Antibody Fv variants against a signal recognition particle protein

The target was a signal recognition particle sequence from Alphaproteobacteria, possibly a single domain: MRWLVPLLLCTYATAGAAQDLKSMTLANELGSVLASEELCDLSYNQSAIAAFIEKRVKADDLGFATNLRMMTAGQEFQLKGISASSKTAHCAQIRRVAKAYGFVS

The starting binder was this antibody Fv: VH: QVQLVQSGAEVKKPGASVKVSCKASGYTYTNYAIHWVRQAPGQGLEWMGRIIFGDGATKYAPRLQDRVTMTRDTSTSTVYMELSSLRSEDTAVYYCARTFLSLENYWGQGTTVTVSS VL: DVVMTQSPLSLPVTLGQPASISCKSSQSVNPYVPSQTLNWFQQRPGQSPRRLIYEISKRDSGVPDRFSGSGSGTDFTLKISRVEAEDVGVYYCMQKLNHRWTFGQGTRLEIK

Folding the sequences together gives this model.
């Protein structure tokens, strides 16, 4: 009986929580890429960023822009003090991801 | 507290070069940028370029890229801006500004460069 | 090339009255990238520039709450709710894009 009650609550909550997690995960991943543009000496195509968001984010996800802005700011803070070796590794990955997203050629 | 102290005023003849320094003190890390902005007498602000302190990577304004060079000395936390082939229209106050994205914005006191024959 | 256009270029204001400065960009500001958005700077007579507003509407440290920024797309506004004598100076908008800074022409605020 105790296990059935937690499972039912989990099933009703998991659909909403999975959608929120998916949206927040995208905001975090995109935020890391956007925060790294200057640090990694990249120049992103601005219309490509807009197209990427339009394709991946539902029109009724009204909180996404705010969440992305917060995640981008948080990543900027984390990047402030990284070592030269960590910066090199980070920017190598950012260049690959930015190319895959279509932000750079 | 981060402070930026710039070198003193310069008087130059047309065709010469000028090298202005900007020394940072305070909190130490290496990923910040130093931007250079100049202001001709009675005029607005003109961005000249920037250098990333840690790796020396530069970006210059296209109008100046043939004549401007930015370098840094990591041992003294000092950035240099050199402008060559000076003209009278290069007469201005030259500012350095330290930034890290949106988190930091600190300005030096300015360096007056006068170019006259 | 980004072009930033301010109006008015000269703004005489009576002490205690509001002031409003407009800035228009030739390139839309990306709302998703805070570090590539619009800033406002103040330059008092004989002083270095000072950032007032970043990310369109965020006041920098030590900036009085009588200063506010707003706008979106290509159109932005700096407002001073009650002008004080210490507000005399030149105000610049600036857009950061592709590692470059582009300033507006400046608006000279003076007391009538």
């Amino acid at each position: 009986m105790r296990w059935l009650v937690p499972l039912l609550l989990c099933t009703y909550a998991t659909a909403g929580a999975a959608q929120d997690l998916k949206s927040m995960t995208l905001a975090n991943e995109l935020g890391s890429v956007l925060a790294s543009e200057e640090l990694c000496d990249l120049s992103y195509n601005q219309s490509a960023i807009a197209a990427f968001i339009e394709k991946r984010v539902k029109a009724d996800d009204l909180g996404f822009a705010t969440n992305l802005r917060m995640m981008t700011a948080g990543q900027e803070f984390q990047l402030k003090g990284i070592s030269a070796s960590s910066k090199t590794a980070h920017c190598a990955q950012i260049r690959r991801v930015a190319k895959a997203y279509g932000f750079v050629s | 507290q981060v402070q930026l102290v710039q070198s003193g005023a310069e008087v130059k003849k047309p065709g010469a070069s000028v090298k202005v320094s900007c020394k940072a003190s305070g909190y130490t890390y290496t990923n910040y940028a130093i931007h250079w902005v100049r202001q001709a007498p009675g005029q607005g602000l003109e961005w000249m370029g920037r250098i990333i302190f840690g790796d020396g990577a530069t970006k210059y304004a296209p109008r100046l890229q043939d004549r401007v060079t930015m370098t840094r000395d990591t041992s003294t936390s000092t950035v240099y801006m050199e402008l060559s082939s000076l003209r009278s229209e290069d007469t201005a106050v030259y500012y350095c500004a330290r930034t890290f994205l949106s988190l930091e914005n600190y300005w030096g006191q300015g360096t007056t460069v006068t170019v006259s024959s | 090339d980004v072009v930033m256009t301010q109006s008015p270029l000269s703004l005489p204001v009576t002490l205690g009255q509001p002031a409003s400065i407009s800035c228009k960009s030739s390139q839309s500001v990306n709302p998703y990238v805070p570090s590539q958005t619009l800033n406002w700077f103040q330059q008092r007579p004989g002083q270095s520039p000072r950032r007032l507003i970043y990310e369109i509407s965020k006041r920098d440290s030590g900036v009085p709450d009588r200063f506010s920024g707003s706008g979106s797309g290509t159109d932005f506004t700096l407002k001073i709710s009650r002008v004080e004598a210490e507000d005399v100076g030149v105000y610049y908008c600036m857009q950061k894009l592709n590692h470059r800074w582009t300033f507006g022409q400046g608006t000279r605020l003076e007391i009538k």

Heavy- and light-chain residues are prefixed H: and L:, target residues have no prefix, and numbering is sequential along each chain. All structures and effects on binding were computed with a model, and none was measured.

The site was mostly helical and rich in charge. In the starting design, H:F100 lay against L79 and K80, and H:L103 against E76 and F77, while H:N31 hydrogen-bonded to the backbone of L79, K80 and I82. Salt bridges joined H:E104 to K80, H:D55 to K87, H:R50 to D41 and L:K96 to E38. The light chain's CDR1 covered a hydrophobic patch around L34, I53 and L68. Each mutant was built from and compared with the template, the best design up to that point.

The pair H:R50E and H:F100M was expected to hurt binding severely. H:R50 had paired with D41, and H:F100 had rested on L79 and K80. The mutant could not be placed reliably, so its contacts were unknown. Repulsion between glutamate and D41 was a plausible cause, as was removal of the aromatic ring.

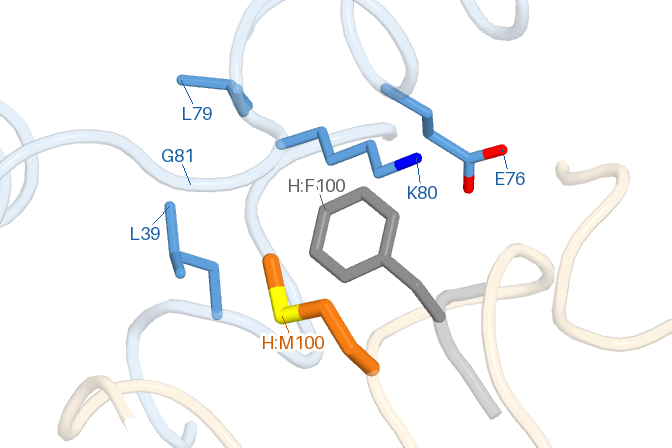
H:F100M is shown near L39, E76, L79 and K80, with the old side chain gray, the new one orange and target residues blue. Only one of the repeated predictions is pictured each time, with dashes for its possible hydrogen bonds; the text counts only contacts that most of the models share.

Combining H:A33R with L:H99I was expected to hurt. The arginine formed a salt bridge and a backbone hydrogen bond with E38, which alanine had hardly reached. However, isoleucine only grazed D41, whereas histidine had fitted against E38, D41 and L42 and bonded to the L42 backbone. H:N31 also lost its bond to K80. These losses apparently outweighed the new charge pair.

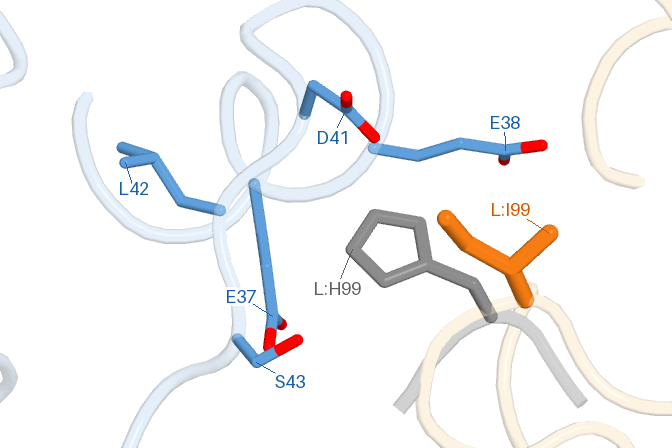
L:H99I is shown beside E38, D41 and L42.

A mutant carrying H:L103D and L:P34L was expected to hurt binding. Aspartate exchanged leucine's packing against E76 and F77 for a salt bridge to K80. The light-chain leucine kept proline's contacts with R69 and T72 and added A73, but H:L101 lost E38 and L:Q36 lost its bond to E37. Burying less of F77, or loosening a loop that proline had constrained, may have been responsible.

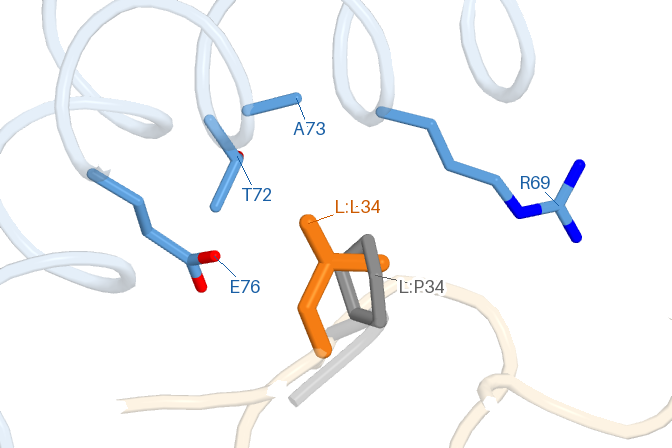
L:P34L is shown with R69, T72, A73 and E76.

On its own, L:Q36N was expected to help, and this mutant became the template. Glutamine had hydrogen-bonded to E37 and Q46. Asparagine, one methylene shorter, bonded to and nestled against Q46, while neighbouring L:S35 took over E37 and L:P34 gained contact with target L34. The shorter amide seemed to let the loop settle more closely.

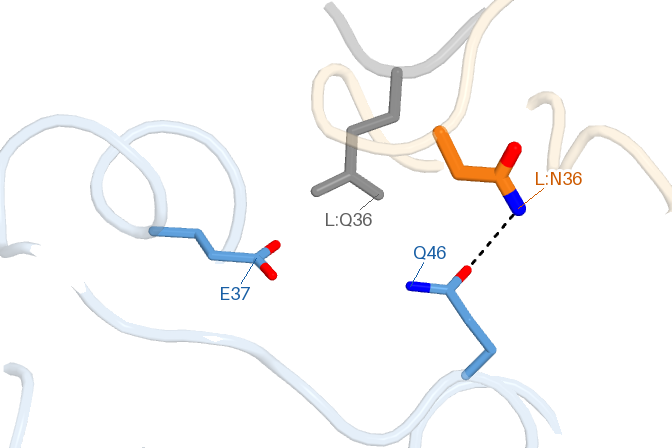
L:Q36N is shown with E37 and Q46.

Together, H:I52L and H:L101G were expected to help greatly, and both were carried forward. H:I52 had only brushed K87, whereas leucine sat against D41. Glycine gave up most of H:L101's contact with E38 and E76, yet the backbone of H:S102 now hydrogen-bonded to E76 and L:K96 packed against E38. Removing a bulky hydrophobic group between the acids may have made room for polar partners, although neither substitution was tested alone.

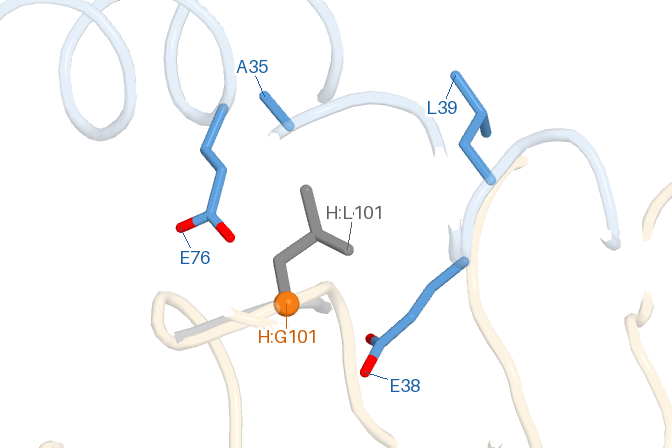
H:L101G is shown among A35, E38, L39 and E76.

L:N30S was expected to make little difference and was not kept. In this template the asparagine only skimmed Q46, and serine did the same, so there was apparently little to lose.

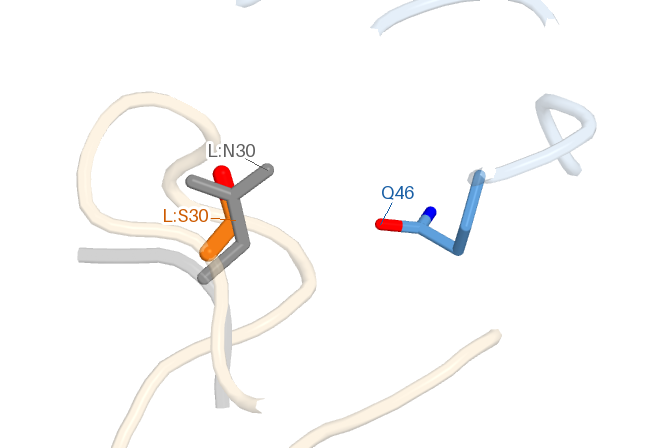
L:N30S is shown near Q46.

Pairing H:Y29H with H:F100K was expected to hurt. Histidine preserved tyrosine's contact with K80 and added a hydrogen bond to its backbone. Lysine formed salt bridges with E38 and E76 but abandoned phenylalanine's packing against L79 and K80. Meanwhile H:S102 lost its hydrogen bonds to E76, and H:L103 lost touch with K80. Charge pairing seemed a poor replacement for the fit of this loop.

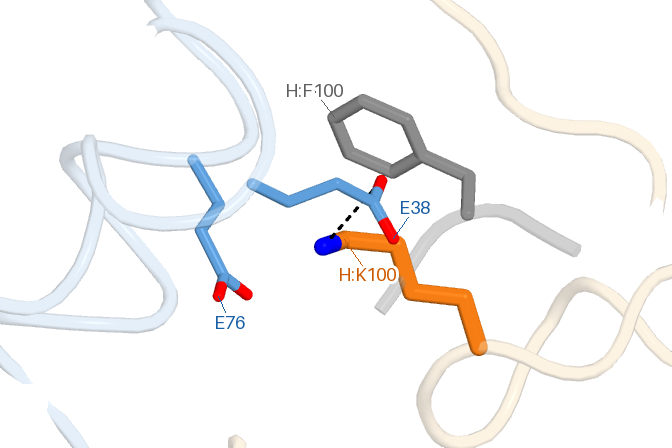
H:F100K is shown with E38 and E76, the old binder superimposed on the new pose.

The substitutions H:S102F and L:H99K were jointly expected to hurt. Phenylalanine lay against A73 and E76 and kept the backbone bond to E76, but could not supply serine's side-chain bond. Lysine traded histidine's contacts with E38 and L42 for a salt bridge to D41 and a hydrogen bond to S43. The missing hydroxyl or the lost packing at E38 could have accounted for the cost.

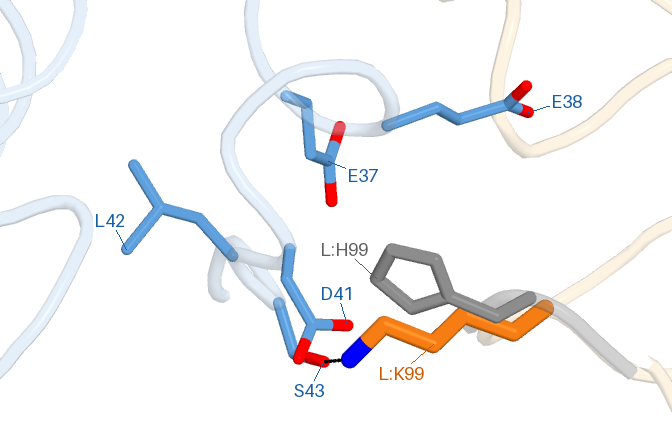
L:H99K is shown beside E38, D41, L42 and S43.

With L:H99F alone, binding was expected to stay about the same, and the template kept histidine. Phenylalanine covered E37 and E38, giving up D41 and the bond to L42. L:S35 and L:N98 gained hydrogen bonds to Q46, though L:S35 and L:K96 lost some packing. The L42 bond thus appeared dispensable, at least while a ring remained against E38.

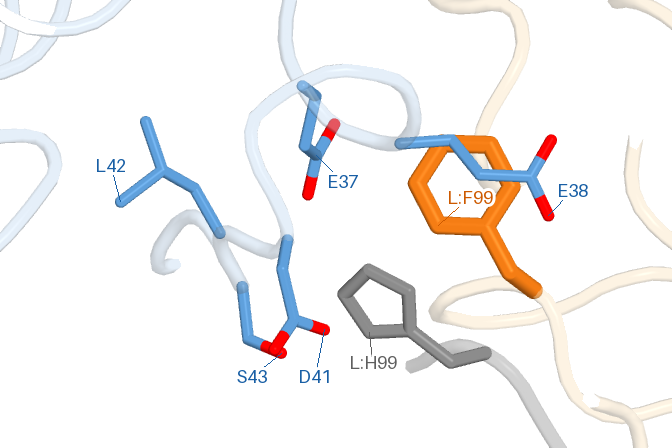
L:H99F is shown with E37, E38, D41 and L42.

H:Y29E with L:S35N was expected to help, and both entered the template. Glutamate still lay along K80, as tyrosine had, and added a salt bridge to it. Asparagine kept serine's hydrogen bond to E37 and extended its packing to E38. Elsewhere, H:K59 formed a salt bridge with D41. Any of these additions could have contributed.

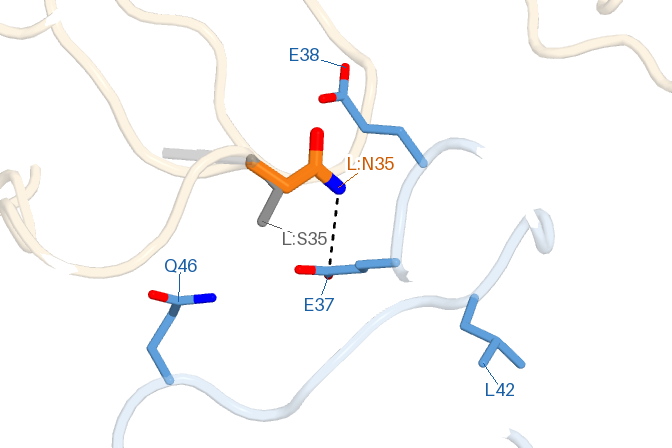
L:S35N is shown near E37, E38, L42 and Q46.

Removing a hydroxyl through L:Y32F was expected neither to help nor to hurt, so tyrosine stayed. The ring remained on A65 and L68 and exchanged I53 for R69, while L:E55 lost its salt bridge to R69. This largely nonpolar patch seemed content with either aromatic residue.

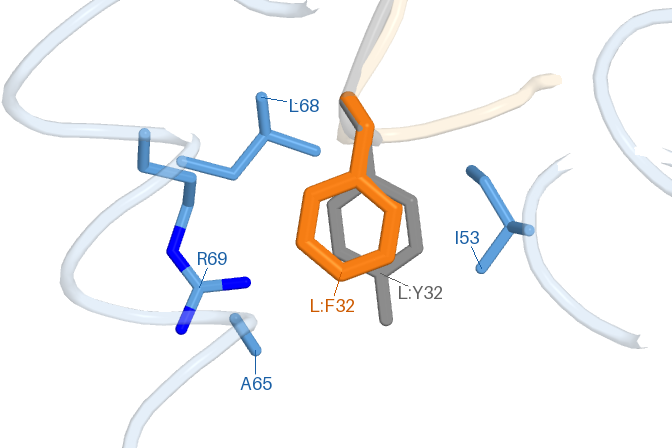
L:Y32F is shown against I53, A65, L68 and R69.

The combination of H:L103M and L:P34L was expected to hurt. Methionine met E76, F77 and K80 just as leucine had. In the light chain, the new leucine kept T72 but left target L34 for E76. That move from a hydrophobic partner to an acid was the more visible change, though methionine could not be ruled out as a cause.

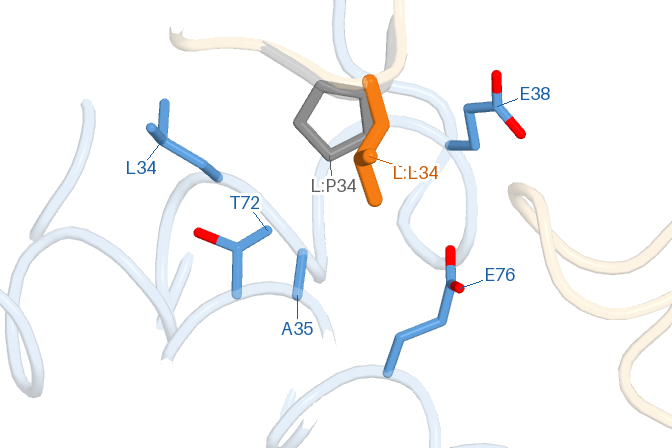
L:P34L is shown among target L34, E38, T72 and E76.

H:E29F was expected to leave binding essentially unchanged, and glutamate was retained. Phenylalanine lost the salt bridge but lay against K80 and G81. Either packing compensated for the charge, or the earlier paired gain owed more to L:S35N.

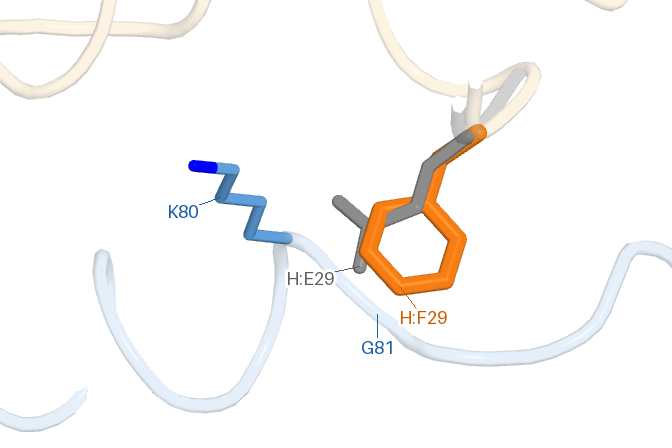
H:E29F is shown with K80 and G81.

The single substitution L:P34Y was expected to hurt. Tyrosine kept proline's contacts with target L34 and T72 and also reached E76. Despite some new packing elsewhere, the salt bridges from H:K59 to D41 and L:E55 to R69 disappeared, and L:N35 lost E38. The large ring, or the loss of proline's backbone constraint, may have shifted the wider interface.

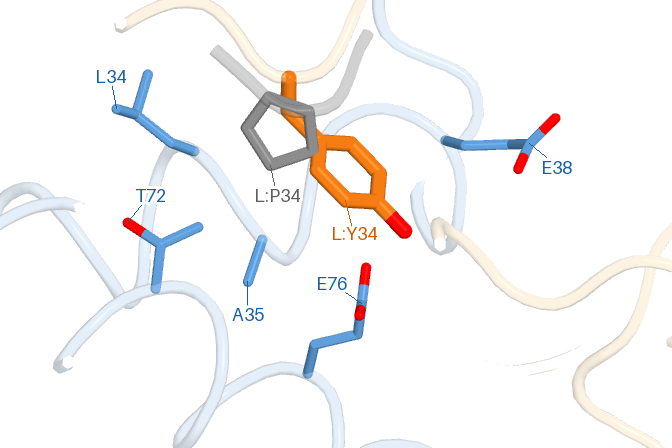
L:P34Y is shown near target L34, E38, T72 and E76.

Introduced together, H:F100V and L:P34A were expected to hurt badly. Valine retained K80 but no longer reached E76 or L79, and alanine left target L34 and T72 for a glancing contact with E76. The H:S102 side-chain bond to E76, the H:K59 salt bridge and H:L103's contact with K80 also went. Both smaller residues probably left their sites underfilled.

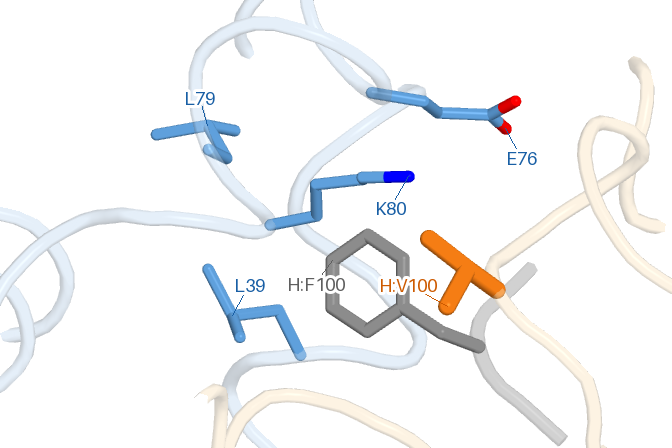
H:F100V is shown with L39, E76, L79 and K80.

The best design carried H:Y29E, H:I52L, H:L101G, L:S35N and L:Q36N. Its interface was modelled with confidence, and it was predicted to bind far better than the start.

Its sequence was: VH: QVQLVQSGAEVKKPGASVKVSCKASGYTETNYAIHWVRQAPGQGLEWMGRILFGDGATKYAPRLQDRVTMTRDTSTSTVYMELSSLRSEDTAVYYCARTFGSLENYWGQGTTVTVSS VL: DVVMTQSPLSLPVTLGQPASISCKSSQSVNPYVPNNTLNWFQQRPGQSPRRLIYEISKRDSGVPDRFSGSGSGTDFTLKISRVEAEDVGVYYCMQKLNHRWTFGQGTRLEIK

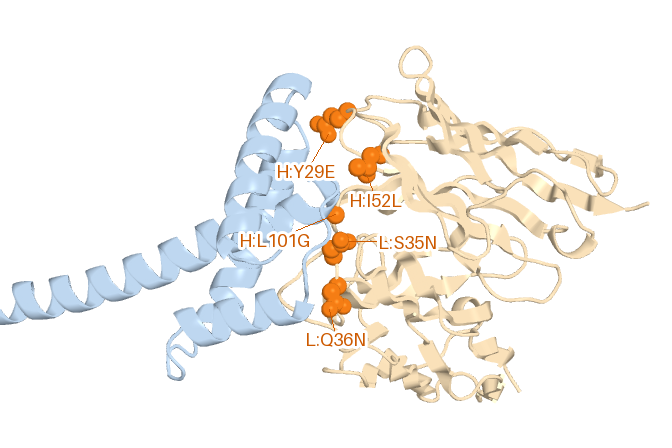
The whole final complex is shown with the target pale blue, the binder pale orange and the side chains that differ from the start as orange spheres.

Overall, the predictions favored a snug heavy-chain CDR3 over E76 to K80, with an aromatic H:F100, a small H:G101 (alongside H:L52), a hydrogen-bonding H:S102 and a hydrophobic H:L103, although this evidence came from paired substitutions. In the light chain they favored L:P34 against target L34 and T72, and the short amides L:N35 and L:N36 at E37 and Q46. Around these sat H:N31's bonds to the target backbone, basic residues facing E38 and D41, and acidic residues facing K80 and K87. Phenylalanine was tolerated in place of H:E29, L:Y32 or L:H99, as was serine at L:N30. The predictions argued against replacing L:P34 or H:F100, placing an acid opposite D41, and sacrificing established packing to gain a salt bridge.